The target is a carrier domain-containing protein from Arcobacteraceae.

Target sequence: MSEIIETINRILVEENAKPLKNENDLLIDSELDSFGYAILWIELNEEYKCFPVEYVNEIDYETYKLKDLIERIQNAS

Starting antibody Fv, numbered sequentially along each chain: VH: QVHLVQSGAEVKEPGSSVTVSCKASGGSFRKSAFSWVRQAPGQGLEWMGGIMPFYDLVTSAQRFQGRVTFTADESTTTVYMDLSSLRSDDTAVYYCARGVYGIDLGSPGGFIVPLDSWGQGTLVTVSS VL: EIVMTQSPATLSLSSGERATLSCRASRSVNTNLAWYQQKPGQAPRLLIYDASKLATGFSARFAGSGSGTEFTLTISSLQSEDSAIYYCQQLPGGDTSTFGQGTKVEIK

In silico complex, binder last:
């Protein structure tokens, strides 16, 4: 749990974005730019192997929350 | 700084095929998206398609579908364009170009690839 | 397919004048629009991305603006080294990208 959040927030901060604290925070509240999102998905897929292009392409950024990201990672074996 | 070096000029017969290579040095090959853009003599730029090596994702413009293939070799940091069934109006300079890609939040399934590095170009001449 | 239309075809101005180049998309591309500068015998160079962000190595004399279907490149004080062809490109929002036909900028 906290290791996952720490990994996400490390990537966010490295991309000059805001860390997320609340599981109900929207990912877009981090203020990542378009290129920061690409880096986020590449790095998370390298770490956790559960963000293939088919998943990433279906994300609705108006509703996608930190908890959705965490649950995706937790549900991967 | 990314540097792109392309294979040399080619003279081809109609109906044959050509392969143009593009070796990338510098930057992260895995985080790059590569495009191929051609320019016929005295004409504008024409996007042909591209490849995103990390996702194994290949896209081509409809007018080249069935004739063009894009491949990447991460071990040599090289991308390739293969164009078949050549005809005289395929005579052009073929550029490889590269960018770090972004996610298009306004268009599901979209990627944004500003082309920040360009190869020197490869002239392919198809004799009549 | 998104058609990109540039105007004018040729812009011939004196050194120091303001140049204004237009690019129109057949459908909205939001801000997914880049501008490239190409000098004779050279590969294109990225000049503007995301409609308005200046690429490294270019003077602040260059400015991009617009969103949706209407975009503008402005050169505030035209210099001799700005003589080139300028292309706009809609970046892949789906699976394809297209370039405009170009605007040639000449110094009298």
């Amino acid at each position: 749990m906290s290791e996952i959040i720490e990994t996400i927030n490390r990537i966010l901060v490295e991309e000059n974005a805001k860390p997320l604290k609340n599981e109900n925070d929207l990912l877009i509240d981090s203020e990542l730019d378009s290129f920061g999102y690409a880096i986020l998905w590449i790095e998370l897929n390298e770490e956790y192997k559960c963000f293939p292009v088919e998943y990433v392409n279906e994300i609705d950024y108006e509703t996608y929350k930190l908890k959705d990201l965490i649950e995706r990672i937790q549900n991967a074996s | 700084q990314v540097h792109l070096v392309q294979s040399g000029a080619e003279v081809k017969e109609p109906g044959s095929s050509v392969t143009v290579s593009c070796k990338a040095s510098g930057g992260s090959f895995r985080k790059s998206a590569f495009s191929w853009v051609r320019q016929a003599p005295g004409q504008g730029l024409e996007w042909m398609g591209g490849i995103m090596p990390f996702y194994d994702l290949v896209t081509s413009a409809q007018r080249f579908q069935g004739r063009v293939t894009f491949t990447a070799d991460e071990s040599t940091t090289t991308v390739y364009m293969d164009l078949s069934s050549l005809r005289s109006d395929d005579t052009a300079v073929y550029y490889c170009a590269r960018g770090v890609y972004g996610i298009d939040l306004g268009s599901p399934g979209g990627f944004i690839v500003p082309l920040d590095s360009w190869g020197q170009g490869t002239l392919v001449t198809v004799s009549s | 397919e998104i058609v990109m239309t540039q105007s004018p075809a040729t812009l011939s101005l004196s050194s120091g004048e303001r140049a204004t180049l237009s690019c129109r998309a057949s459908r909205s591309v939001n801000t997914n629009l880049a501008w490239y500068q190409q000098k004779p015998g050279q590969a294109p160079r990225l000049l503007i991305y995301d409609a308005s962000k200046l690429a490294t190595g270019f003077s602040a004399r260059f400015a991009g603006s617009g969103s949706g279907t209407e975009f503008t490149l402005t050169i505030s004080s035209l210099q001799s080294e700005d003589s080139a062809i300028y292309y706009c490109q809609q970046l892949p929002g789906g699976d394809t990208s297209t370039f405009g036909q170009g605007t040639k900028v000449e110094i009298k």

All structures and binding outcomes here are computer predictions, not measurements.

The first mutant is VH G109->D, in CDR-H3, where the glycine forms a backbone-to-backbone hydrogen bond with target N57. The predicted verdict, against the starting design as reference: strongly destabilizing for binding. No reliable pose emerges. The loop may need glycine's flexibility here, or the acidic target may repel aspartate.

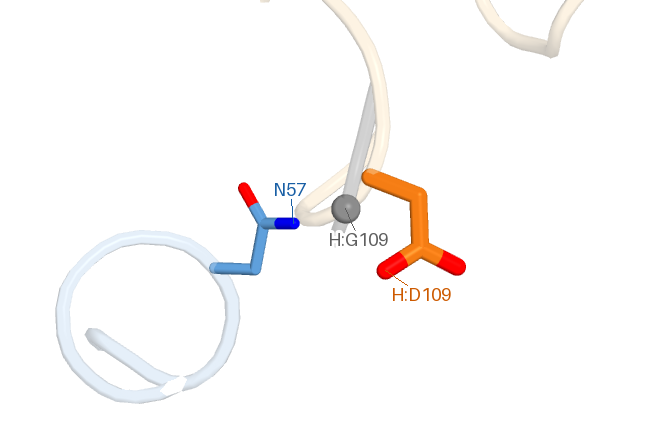
VH G109->D near target N57, with the old side chain in gray, the new one in orange and the target in blue. In every panel, a dashed line is a polar contact in that particular model; the text counts only contacts that most of the models share.

VH Y55->H replaces a CDR-H2 tyrosine resting against target V53. In this mutant, the binder's modelled hold on the target is weaker. Its placement is uncertain; a smaller, more polar ring probably covers the valine less well.

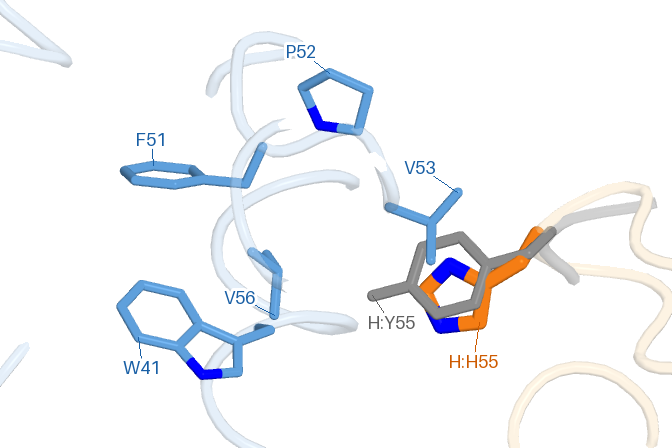
VH Y55->H with target W41, F51, P52, V53 and V56.

VL Y49->W enlarges a framework residue that lies against target F35. There is reason to expect binding that is neither stronger nor weaker. Tryptophan keeps the F35 contact, and VH Y55 picks up target P52. Either aromatic seems adequate, and the reference keeps tyrosine.

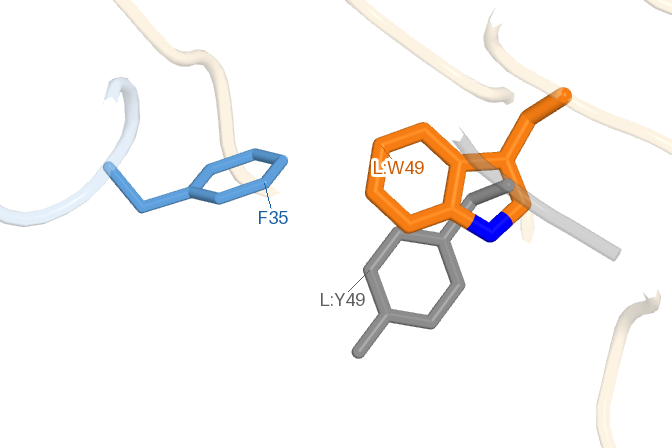
VL Y49->W beside target F35.

VH I103->R replaces a CDR-H3 isoleucine that nestles among target Y37, A38, W41 and Y61 while its backbone hydrogen-bonds to S34. The replacement is predicted to strongly disfavor binding. The model cannot settle on a complex, plausibly because a long, charged side chain fits badly in this largely hydrophobic pocket.

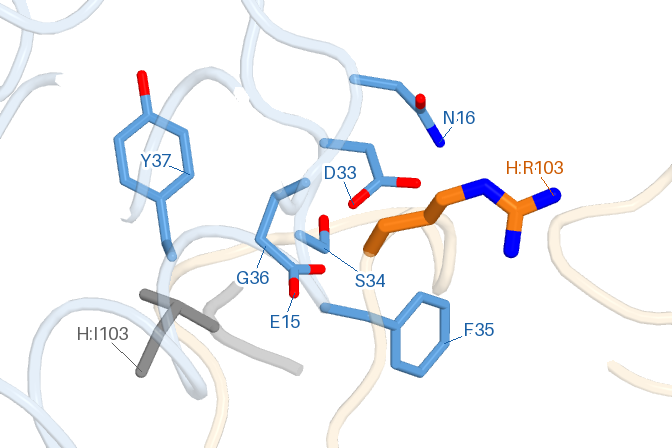
VH I103->R, overlaid on the reference pose, with target E15, N16, D33, S34, F35, G36 and Y37.

VH G102->K adds a side chain where CDR-H3 only grazes target S34, F35 and A38. The computed verdict: severely destabilizing for binding. No dependable pose is found. The loop may pass too close to the target helix to accommodate lysine.

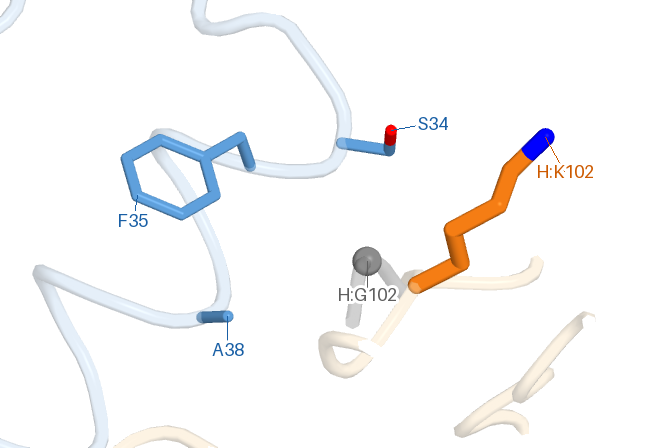
VH G102->K with target S34, F35 and A38.

VH Y55->L returns to the tyrosine on target V53. The mutant's predicted hold is much weaker, and its binding geometry is unresolved. Since neither histidine nor leucine substitutes, tyrosine's size and shape probably matter more than hydrophobicity alone.

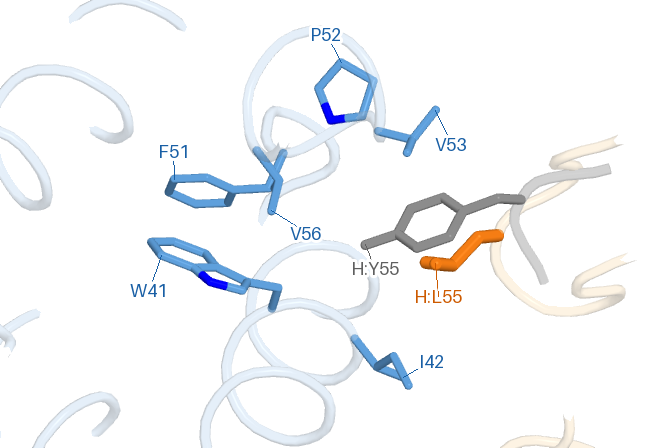
VH Y55->L with target W41, I42, F51, P52, V53 and V56.

VH G102->L puts an uncharged residue at the glycine skimming target S34, F35 and A38. Binding is expected to be far weaker, again without a trustworthy pose. The shared result with lysine suggests a lack of room, or a backbone shape that needs glycine.

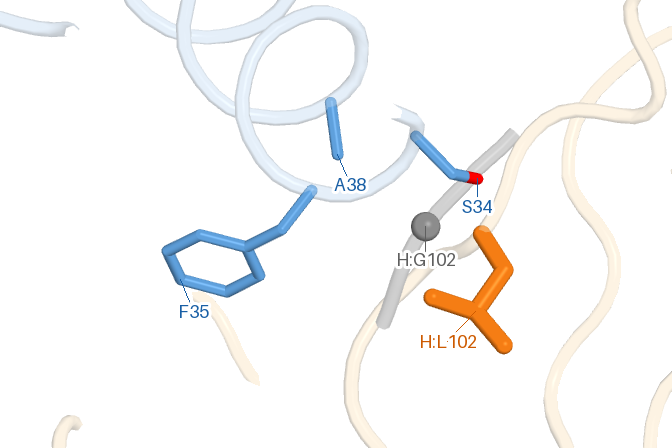
VH G102->L with target S34, F35 and A38.

VH V113->I lengthens a CDR-H3 residue that has no persistent contact with the target. The replacement favors binding in the model, and this mutant becomes the reference. Isoleucine makes no lasting contact either, so the interface does not explain the gain; better support of the loop is one possibility.

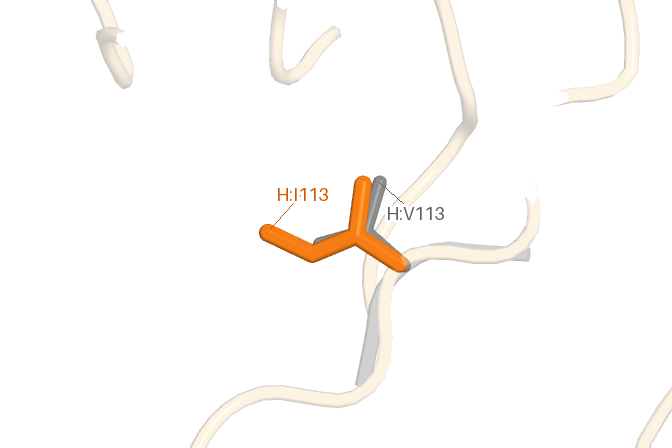
VH V113->I, with no target residue near enough to show.

VH F54->L replaces a CDR-H2 ring that, in the new reference, lies along target I42, N45 and E46. The predicted verdict: strongly destabilizing for binding. The complex has no well-defined arrangement. Leucine's branched shape may sit poorly on this partly polar stretch of helix.

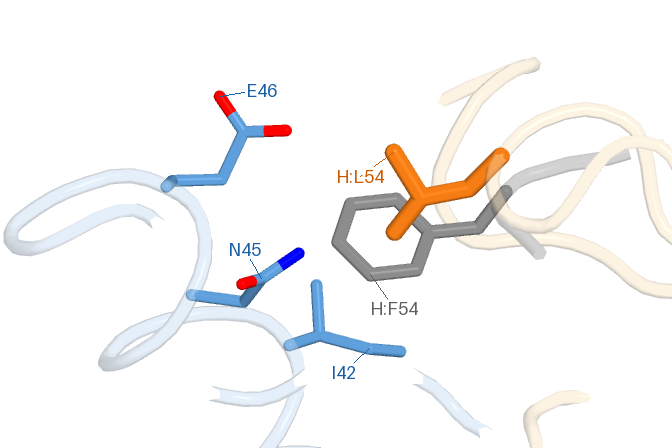
VH F54->L with target I42, N45 and E46.

VH F54->N makes the same position, against target I42, N45 and E46, smaller and polar. The modelled hold is essentially unchanged, and the reference keeps phenylalanine. Asparagine retains only the I42 contact, so a ring is not required. Its flat, polar amide may suit this surface better than leucine does, though the contacts leave the difference unexplained.

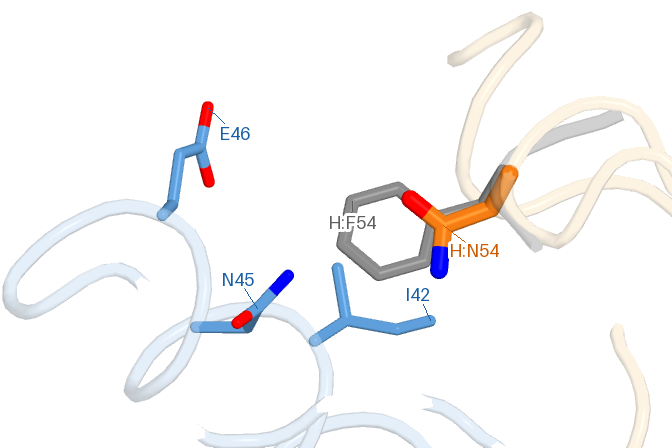
VH F54->N with target I42, N45 and E46.

VH L105->F replaces a CDR-H3 leucine tucked against target Y37 and Y61. There is reason to expect weaker binding. Phenylalanine keeps both partners and reaches target S34, while VH I112 gains target F35. The added contacts do not account for the loss; the rigid ring may strain the loop.

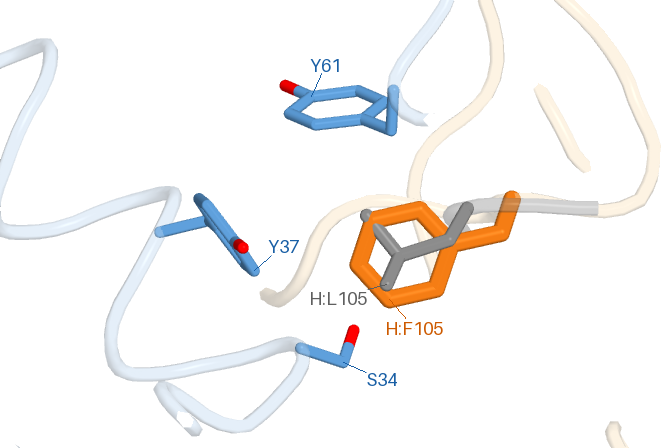
VH L105->F with target S34, Y37 and Y61.

VH R30->S removes a CDR-H1 arginine that forms a salt bridge with target E46. Its predicted influence on binding is neutral, and arginine stays in the reference. Serine has no consistent target contact, so the bridge appears dispensable, perhaps because water competes for these charges.

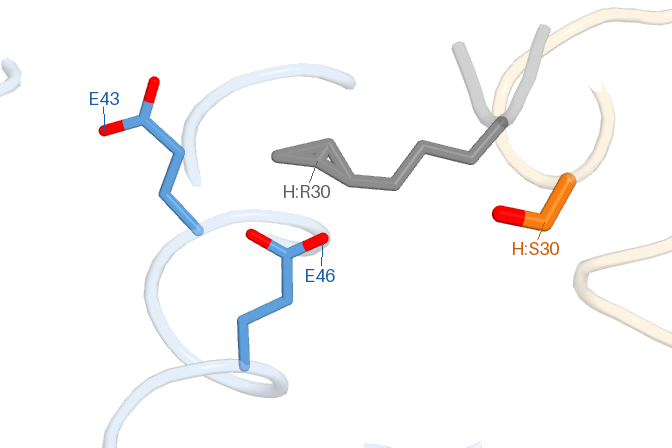
VH R30->S with target E43 and E46.

VH Y101->K replaces a CDR-H3 tyrosine covering target A38 and I42. The computed verdict: highly destabilizing for binding. No convincing pose remains. Lysine likely trades a broad ring for a charge that these nonpolar residues cannot satisfy.

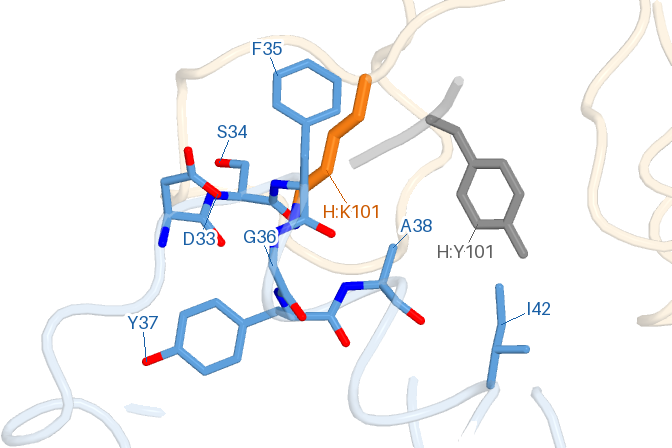
VH Y101->K, overlaid on the reference pose, with target D33, S34, F35, G36, Y37, A38 and I42.

VH V100->R replaces a CDR-H3 valine that just brushes target F35. The binder's predicted hold is stronger, and this mutant, which also carries VH I113, becomes the reference. Arginine now lies against F35. Its reach probably helps, and its positive charge may interact favorably with the ring.

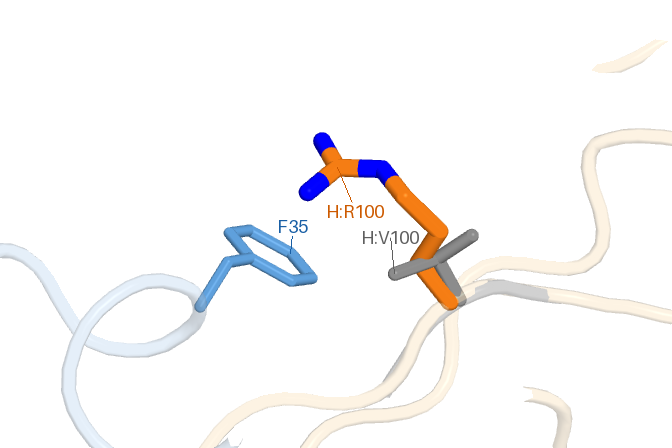
VH V100->R beside target F35.

VH L105->F is tried on this updated reference, where leucine still meets target Y37 and Y61. Binding is again expected to be weaker. The ring adds target S34 as before, but VH I103 now loses target A38, suggesting that the extra bulk disturbs the neighboring fit.

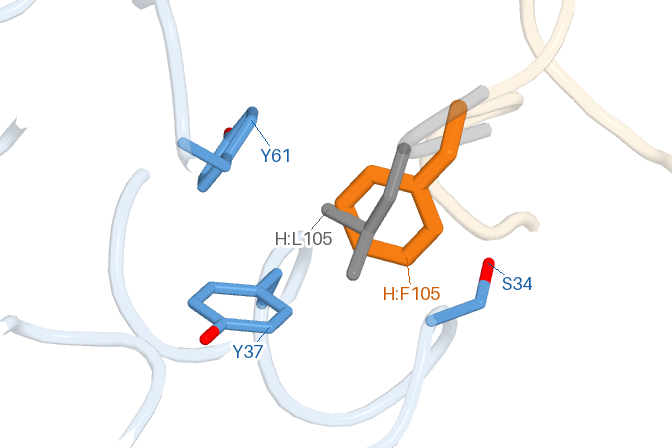
VH L105->F in the updated reference, with target S34, Y37 and Y61.

VL V29->I lengthens a CDR-L1 residue with no regular target contact. The replacement has a neutral influence on modelled binding and is not kept. Isoleucine also stays clear of the target, which likely explains the lack of effect.

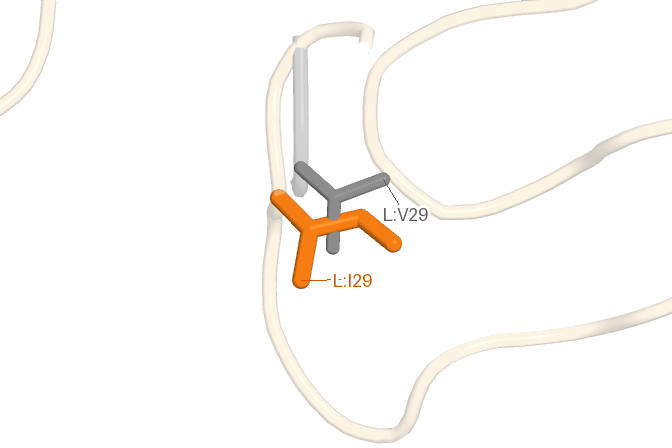
VL V29->I, with no target residue near enough to show.

VH P114->W replaces a CDR-H3 proline that rests on target F35. The predicted verdict: strongly stabilizing for binding, making this mutant the reference. Tryptophan keeps the F35 contact, probably with a broader surface. Elsewhere, VH K31 gains a salt bridge to target E46, VH Y55 reaches target I42, and VH F111 meets target A38 while VH Y101 leaves it. A small reseating of the interface may therefore contribute too.

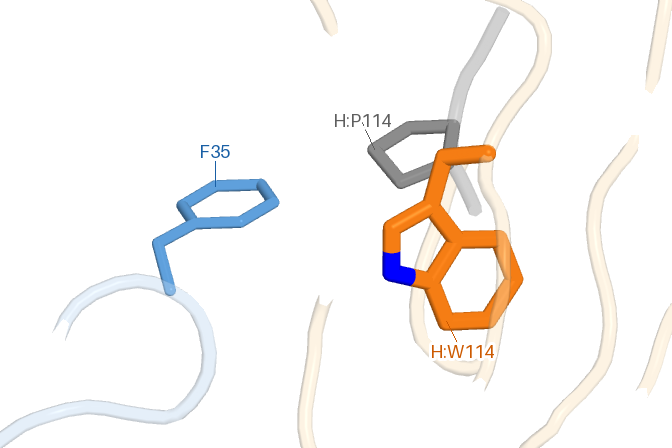
VH P114->W beside target F35.

The best design overall is VH V100->R/V113->I/P114->W, with a confidently modelled interface and much stronger predicted binding than the start.

Final sequence: VH: QVHLVQSGAEVKEPGSSVTVSCKASGGSFRKSAFSWVRQAPGQGLEWMGGIMPFYDLVTSAQRFQGRVTFTADESTTTVYMDLSSLRSDDTAVYYCARGRYGIDLGSPGGFIIWLDSWGQGTLVTVSS VL: EIVMTQSPATLSLSSGERATLSCRASRSVNTNLAWYQQKPGQAPRLLIYDASKLATGFSARFAGSGSGTEFTLTISSLQSEDSAIYYCQQLPGGDTSTFGQGTKVEIK

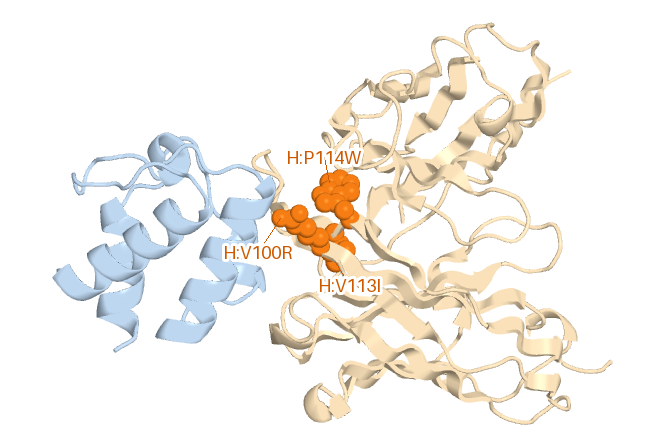
The final complex, with the target in pale blue, the binder in pale orange and the side chains changed from the start as orange spheres.

The predictions favor a binder that covers this target's hydrophobic helical surface, mainly with CDR-H3. Target F35 is best served by long or broad side chains: VH R100, VH W114 and an aromatic at VL 49. The pocket of target Y37, A38, W41 and Y61 suits the aliphatic VH I103, whose backbone bonds to target S34, with the moderately sized VH L105 alongside. The rings of VH Y55, Y101 and F111 cover target I42, with Y55 and F111 extending to target V53. Behind the interface, isoleucine is preferred to valine at VH 113.

The polar edge looks more tolerant. VH K31 pairs with target E43 and E46, the salt bridge from VH R30 is optional, and VH 54 accepts phenylalanine or asparagine, though not leucine. The predictions favor keeping glycine at VH 102 and 109, and avoiding positive charge at VH 101 and 103, smaller side chains at VH 55, and phenylalanine at VH 105.